# Reshaping a nanobody against an Mth938-like protein

The surface this nanobody covers is made of a helix and the strands and loops beside it. It mixes hydrophobic side chains with charged arginines and glutamates. The target is an Mth938-like domain-containing protein from Alphaproteobacteria.

Target sequence: MRSVPEVSERFLPERALIDSYGNGGFRFAGMSHQGSLLILADGMHAWRPGRFADVGLADFATVLSAGKQPAFLLFGTGATMHLPSPHLMQAFAEAGTALEAMTTGAAVRTYNILLAEKRDVAAALLAVELAR

Starting nanobody: QVQLVESGGGLVQAGDSLRLSCAASGLTSSILLMGWFRQAPGREREFVASIFLSTGTTYGTDSVKGRFAISRDNAKNTMYLQMNSLKPEDTAVYYCAALAEVGWDYGWDYWGQGTQVTVSS

This is the structural model for those sequences.
């Protein structure tokens, strides 16, 4: 299995539980993906930013322009928690989607629990080298 | 040890309101999310509503949207579920639950004993 780092590439047509993470990537559905991960109602996608400092508003365009907005997006900010910029928070407030920032490890765990409960959960997860 | 204690349940008529409380004590780790679940006899436990403690952001399942509102008082470590326009299908034992930043299983980490809500037609 080969991860594909192309922007917006969809790996699966639906959400999957994350089996493990670390070494700059994630494993899910029998696959290994190198790089950050964006999970939306329509599946698992490659996500461009590698570090929190690289994250900009454009990286959330798919979420913010979706026909049906999720109630919230779990934002895994990497190995440590980082607060989103006021500009990003304002964009999410205007879209009606709550942005819930936490470490990537906490986001993976929360995502898996909520997905297993069949909740409509979305996530944007920066890859990390070490699983918590 | 972490304990969650629900209160405020009871017998009411359709259309009435109730407010459930969940008092948390013994917390030893960061709690990310608190929530309410319910279980009617012979049915699986189902999610009702949750609140992220960092932002206060709430979410409720479709069947209770517009009728139930979850809230919190961080100073008292207490979460509330305001239940309005109650229907007989809301009859269930209601459980408070908490999801910690770090946990060992695939489910919510802490659960209360439950409080009965009965809605007569």
């Amino acid at each position: 299995m080969r991860s594909v780092p192309e922007v917006s590439e969809r790996f699966l047509p639906e959400r999957a539980l994350i089996d493990s993470y670390g070494n700059g990537g994630f494993r899910f559905a029998g696959m290994s993906h190198q790089g950050s991960l964006l999970i939306l109602a329509d599946g698992m996608h490659a996500w461009r930013p590698g570090r929190f400092a690289d994250v900009g508003l454009a990286d959330f365009a798919t979420v913010l322009s979706a026909g049906k907005q999720p109630a919230f997006l779990l934002f895994g900010t990497g190995a440590t928690m980082h607060l989103p910029s006021p500009h990003l928070m304002q964009a999410f407030a205007e879209a009606g989607t709550a942005l819930e920032a936490m470490t990537t490890g906490a986001a993976v765990r929360t995502y898996n629990i909520l997905l297993a409960e069949k909740r409509d959960v979305a996530a944007a997860l920066l890859a990390v080298e070490l699983a918590r | 040890q972490v304990q969650l204690v629900e209160s405020g349940g009871g017998l009411v008529q359709a259309g009435d309101s109730l407010r459930l409380s969940c008092a948390a004590s013994g917390l030893t780790s960061s709690i990310l999310l608190m929530g309410w679940f319910r279980q009617a006899p012979g049915r699986e436990r189902e999610f009702v509503a949750s609140i992220f403690l960092s932002t206060g952001t709430t979410y409720g399942t479709d069947s209770v949207k517009g009728r139930f509102a979850i809230s919190r008082d961080n100073a008292k470590n207490t979460m509330y579920l305001q239940m309005n326009s109650l229907k007989p299908e809301d009859t269930a034992v209601y459980y408070c639950a908490a999801l910690a930043e770090v946990g060992w299983d695939y489910g919510w980490d802490y659960w209360g004993q439950g409080t009965q809500v009965t809605v007569s037609s």

Residues are numbered sequentially along each chain, without an antibody numbering scheme. All structures and effects on binding come from a computer model's assessment of the interface, and none is measured.

At the outset, the nanobody's CDR2 lies across target F72, L74, A98 and E100, while CDR3 meets target R109, I113 and E117 on the helix. Framework residues F37 and F47 rest against target E117 and R119, respectively. Each candidate is made from, and compared with, the best design so far, called the incumbent. Replacements always refer to the nanobody.

## 1. D109H

Replacing CDR3 residue D109 with histidine leaves predicted binding about level, so the incumbent stays. The aspartate forms a salt bridge with target R109, whereas histidine only grazes target I113. Nanobody S54 gains a hydrogen bond to target E100, and a backbone bond to target R109 shifts from nanobody A100 to E101. The salt bridge appears dispensable here, perhaps because other contacts compensate.

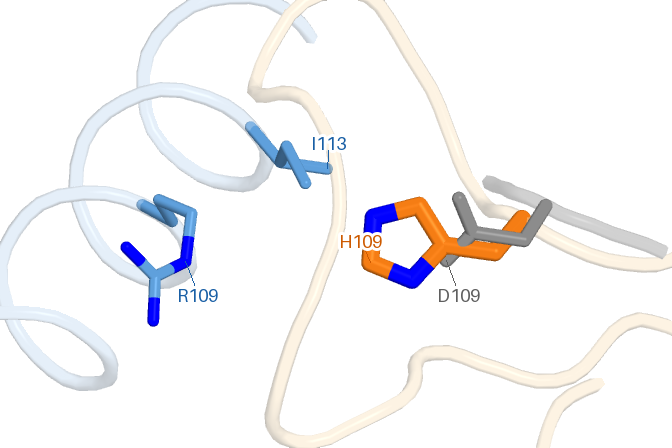
D109H near target R109 and I113, with the old side chain gray, the new one orange and target residues blue. Only one of the repeated predictions is pictured each time, with dashes for its possible hydrogen bonds; the discussion ignores those that don't recur across predictions.

## 2. L33I and L99V

Combining L33I in CDR1 with L99V in CDR3 brings a large predicted loss. In the incumbent, L33 brushes target L114 and L99 lies against target I113; the candidate has no reliable placement. Both new side chains branch close to the backbone and may fit less well, but their effects cannot be separated.

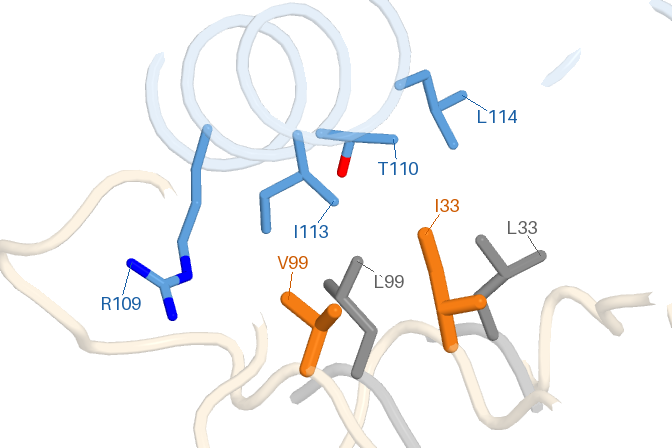
L33I and L99V beside target T110, I113 and L114.

## 3. F52Y and T57I

With F52Y and T57I, both in CDR2, the nanobody is far less likely to bind, by the model. F52 nestles against target F72, L74 and E100, while T57 touches target A98 and hydrogen-bonds to target E100. Tyrosine adds a hydroxyl in a largely hydrophobic spot, and isoleucine removes a bonding group. Either could matter, but no trustworthy complex emerges to inspect.

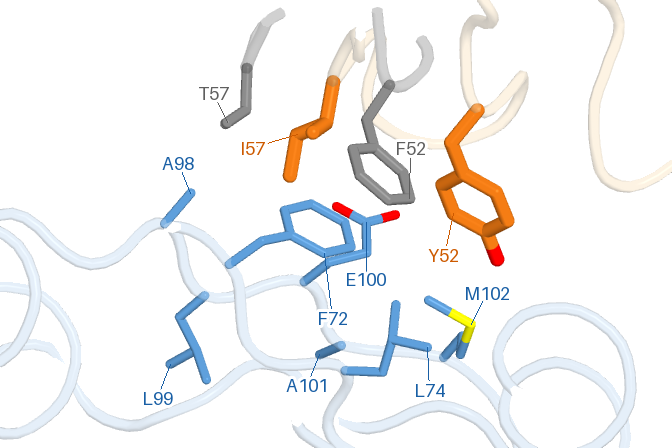
F52Y and T57I with target F72, L74, A98 and E100.

## 4. F52N and Y106L

The pair F52N and Y106L also produces a large predicted loss, and the model cannot dock it convincingly. Y106, in CDR3, has only a glancing contact with target I113. The likelier cause is therefore the small, polar asparagine, which would leave target F72 and L74 poorly covered.

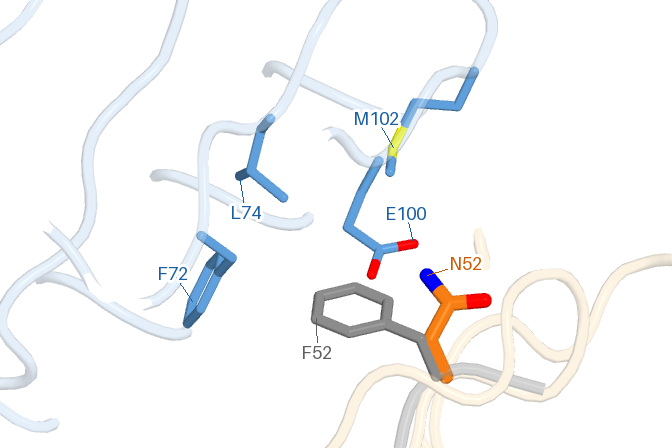
F52N laid onto the earlier design's pose, near target F72, L74 and E100.

## 5. T55S and T57F

Together, T55S and T57F in CDR2 give a predicted gain, and both enter the incumbent. Serine keeps the hydrogen bond from position 55 to target E100, though it loses threonine's packing there. F57 gives up its predecessor's bond to that glutamate but spreads from target A98 onto A71 and F72. Nanobody S54 now also bonds to target E100. Broader hydrophobic coverage, with the glutamate still satisfied, plausibly explains the pair's advantage.

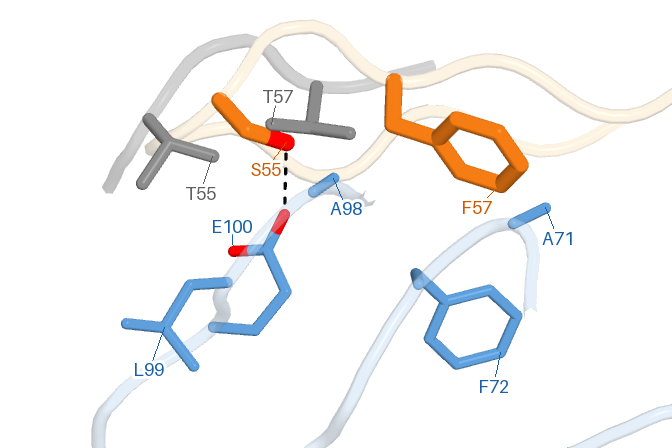
T55S and T57F alongside target A71, F72, A98 and E100.

## 6. F52M and V102A

A candidate carrying F52M and V102A is much less likely to bind, by the model. Methionine still reaches target F72 and E100 but loses L74, suggesting that a flexible chain substitutes poorly for the flat ring. CDR3 position 102 skims target R109 with either side chain. New packing by nanobody L32 and W108 on the helix does not make up the deficit.

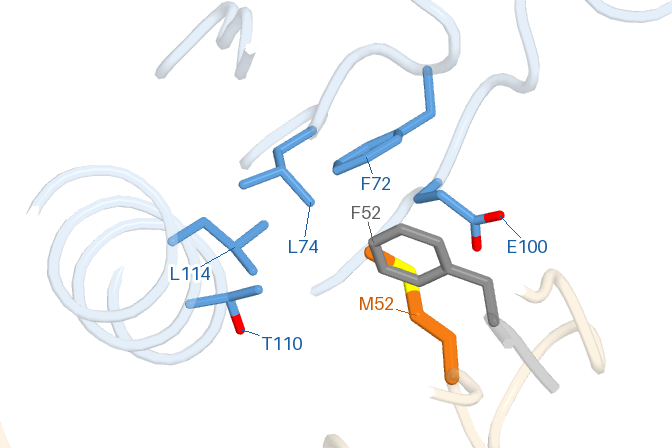
F52M with target F72, L74 and E100.

## 7. F52R and S55K

Introducing F52R and S55K causes a large predicted loss, with no dependable binding geometry. Positive charges might seem suited to target E100. However, arginine removes the ring that covers target F72 and L74, and lysine replaces a compact hydrogen-bonding partner of the glutamate. Charge complementarity alone appears insufficient.

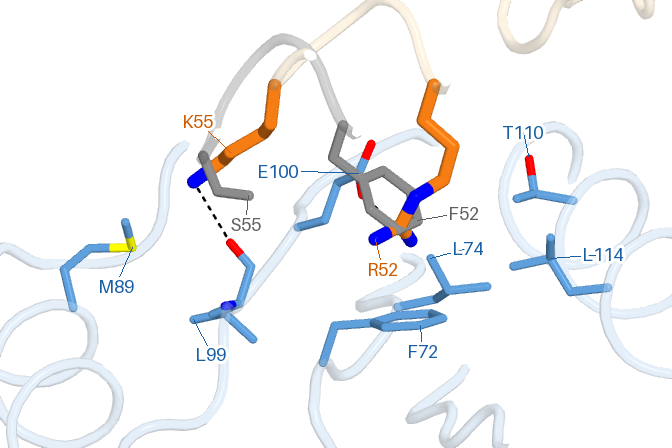
F52R and S55K near target F72, L74 and E100.

## 8. F52W and G103W

The model rates F52W with G103W far less likely to bind. W52 retains phenylalanine's partners and adds target M102. In CDR3, G103 lightly touches target R109, whereas W103 reaches target G105 and R132; nanobody E101 and V102 also gain contacts. These additions do not explain the loss, although two bulky rings could strain the fit.

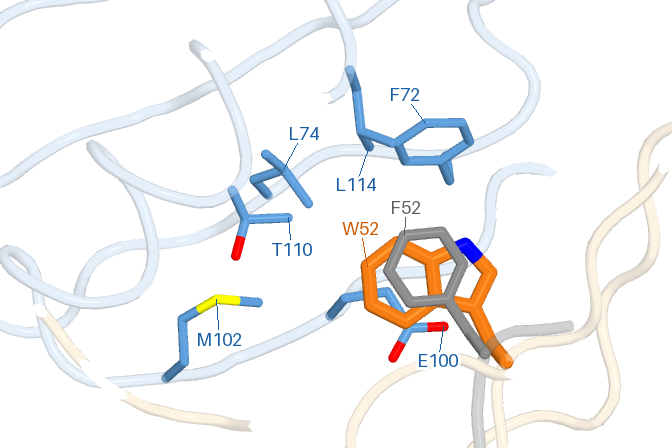
F52W among target F72, L74, E100 and M102.

## 9. W104Y and Y106N

W104Y and Y106N in CDR3 yield a predicted gain, and both are carried forward. Neither old side chain has a steady target contact in the incumbent. Afterward, Y104 just reaches target R109 and N106 grazes target I113. Such faint contacts do not account for the improvement; an effect on loop shape is possible.

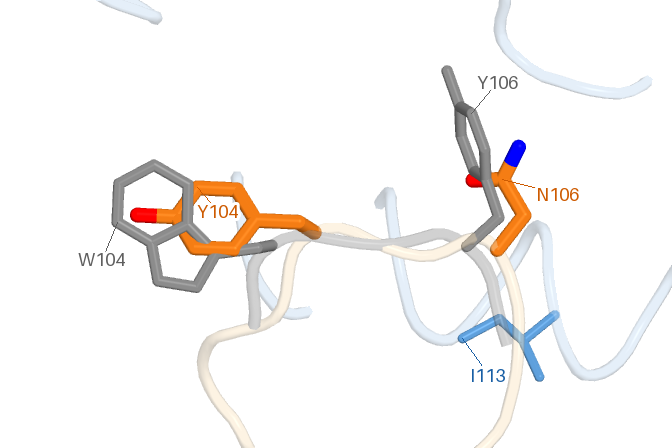
W104Y and Y106N, shown with target I113.

## 10. F52I and G103A

A large predicted loss follows F52I and G103A, and the candidate's position on the target is unresolved. Isoleucine is hydrophobic but lacks the broad face that F52 presents to target F72 and L74. The incumbent's G103 also makes a backbone hydrogen bond to target R109, and an added methyl group could disfavor the required loop conformation.

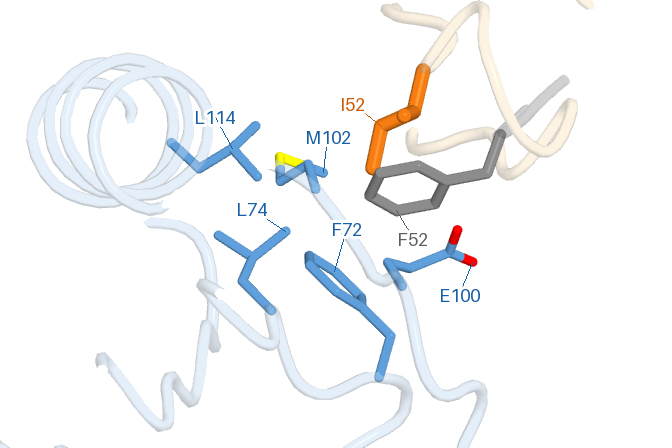
F52I beside target F72, L74 and E100.

## 11. F57Y and G107A

With F57Y and G107A, predicted binding is essentially unchanged, and neither replacement is kept. Tyrosine covers target A71, F72 and A98 just as phenylalanine does. In CDR3, A107 preserves glycine's backbone hydrogen bond to target R109. Both sites seem to have room for a small addition.

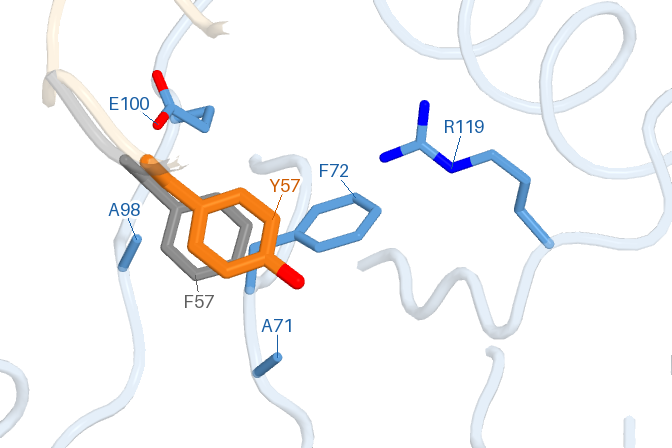
F57Y against target A71, F72 and A98.

## 12. L99H

On its own, L99H makes the nanobody less likely to bind, by the model. Histidine keeps leucine's contact with target I113, adds R109 and T110, and hydrogen-bonds to T110. Other packing appears too, but nanobody G107 loses its backbone bond to target R109. A polar ring may suit this hydrophobic contact less well, or may displace the loop.

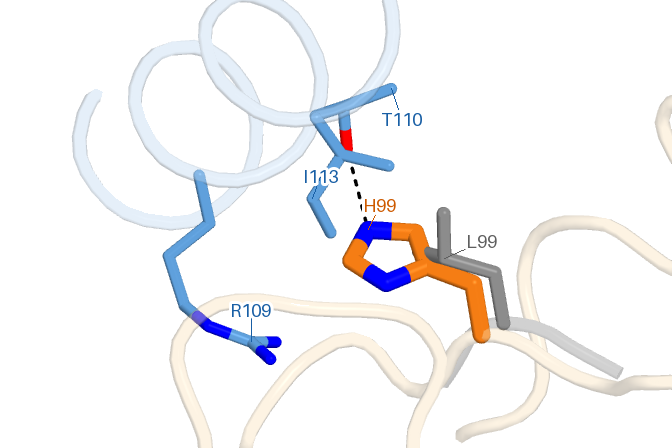
L99H next to target R109, T110 and I113.

## 13. L32Y and F57V

Pairing L32Y in CDR1 with F57V results in a large predicted loss. L32 only brushes target M102, A106 and T110, while tyrosine settles against A106 and hydrogen-bonds to T110. Valine, however, keeps target A98 and uncovers A71 and F72. Nanobody D105 also loses a backbone bond to target R109. The missing ring is a plausible cause, though it is not tested alone.

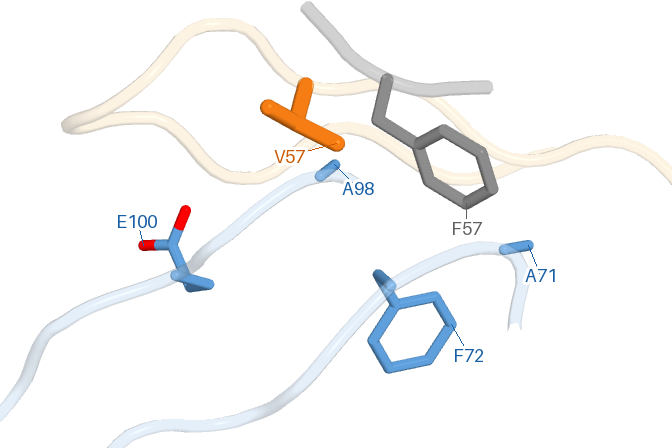
F57V with target A71, F72 and A98.

## 14. F52Q and Y59F

By the model, F52Q and Y59F in CDR2 leave the nanobody far less likely to bind. Glutamine touches target F72 and hydrogen-bonds to E100 but abandons L74. Y59 lies against target R119, and F59 extends this contact to target F72 and L114. Despite extra packing elsewhere, nanobody G107 loses its bond to target R109. Poorer coverage at position 52 may outweigh the additions.

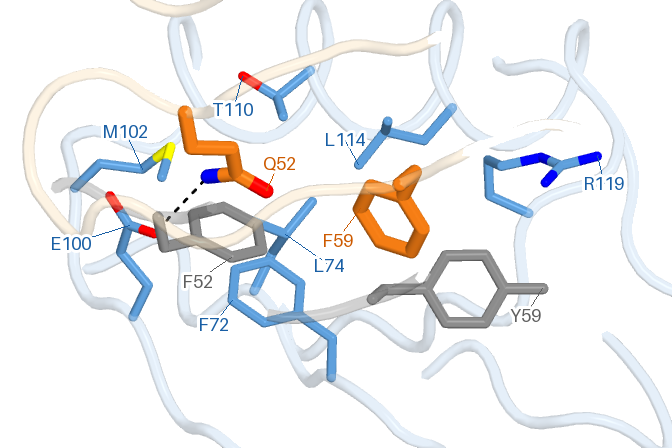
F52Q and Y59F near target F72, L74, L114 and R119.

## 15. W108Y

W108Y in CDR3 brings neither a clear predicted gain nor a loss, so tryptophan stays. Tyrosine reproduces the packing and hydrogen bond to target E117 and also contacts target I113. Nanobody L99 gains target T110, while S54 loses its bond to target E100. Either aromatic side chain seems adequate here.

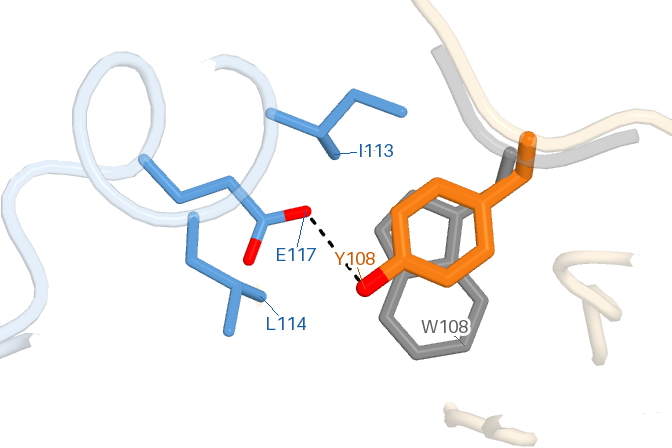
W108Y beside target I113 and E117.

## 16. Y59F

Y59F alone delivers a predicted gain and joins the incumbent. Without its hydroxyl, the ring keeps target R119 and also meets target F72 and L114. Better hydrophobic packing apparently outweighs the loss of nanobody S50's hydrogen bond to target R119. This result points to F52Q as the liability in candidate 14.

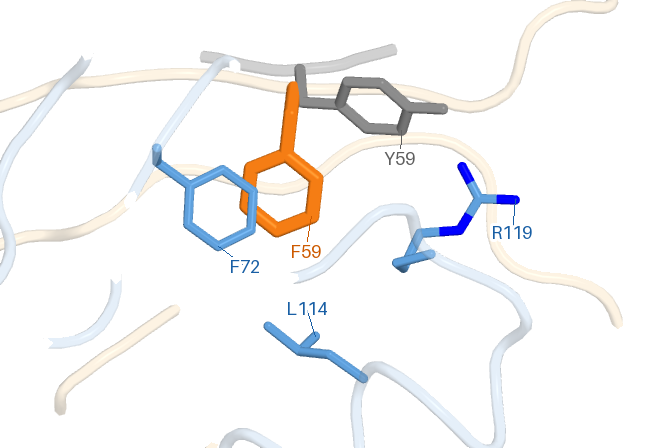
Y59F among target F72, L114 and R119.

## 17. F59R and V102Y

With F59R and V102Y, the predicted loss is large. Arginine only skims target A71 and F72, giving up the ring's contacts with L114 and R119, and its charge may be unwelcome near the target arginine. Y102 loses valine's faint contact with target R109. Nanobody S50 regains its bond to target R119, evidently without offsetting the pair's cost.

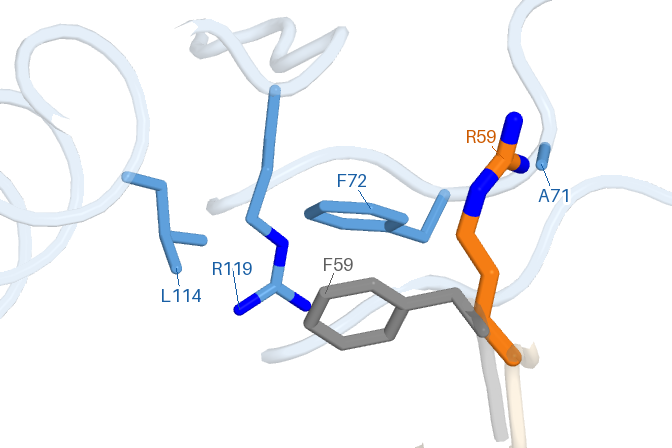
F59R with target A71, F72, L114 and R119.

## The resulting design

The best design is candidate 16, which carries T55S, T57F, Y59F, W104Y and Y106N. By the model, it is far more likely to bind than the starting nanobody, and its interface is confidently predicted.

Final nanobody: QVQLVESGGGLVQAGDSLRLSCAASGLTSSILLMGWFRQAPGREREFVASIFLSSGFTFGTDSVKGRFAISRDNAKNTMYLQMNSLKPEDTAVYYCAALAEVGYDNGWDYWGQGTQVTVSS

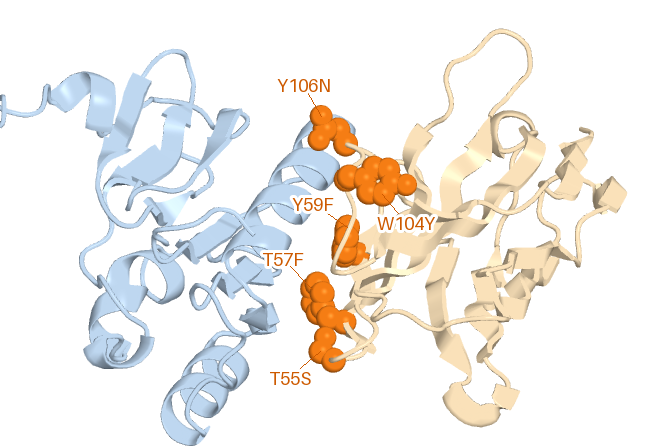
The final complex, with the target pale blue, the nanobody pale orange and side chains that differ from the start as orange spheres.

## What this target wants from a binder

The predictions favor aromatic rings at nanobody positions 52, 57 and 59, clustered around target F72 and reaching L74, A98 and L114. Phenylalanine is the safest choice at 52: every alternative accompanies a large predicted loss, although always with a second replacement. Position 57 appears to accept phenylalanine or tyrosine, while 59 prefers phenylalanine. Beside these rings, nanobody S54 and S55 supply small hydroxyl partners for target E100.

Along the helix, the model favors leucine at nanobody position 99 and tryptophan or tyrosine at 108, both against target I113. Target R109 is held by the backbone of nanobody A100, D105 and G107, and by a seemingly optional salt bridge from D109. Framework F37 and F47 cover target E117 and R119.

The predictions argue against shrinking the CDR2 rings, putting charges in their place, or adding bulk merely to multiply contacts. They favor a close hydrophobic fit that keeps the neighboring charged residues supplied with hydrogen bonds.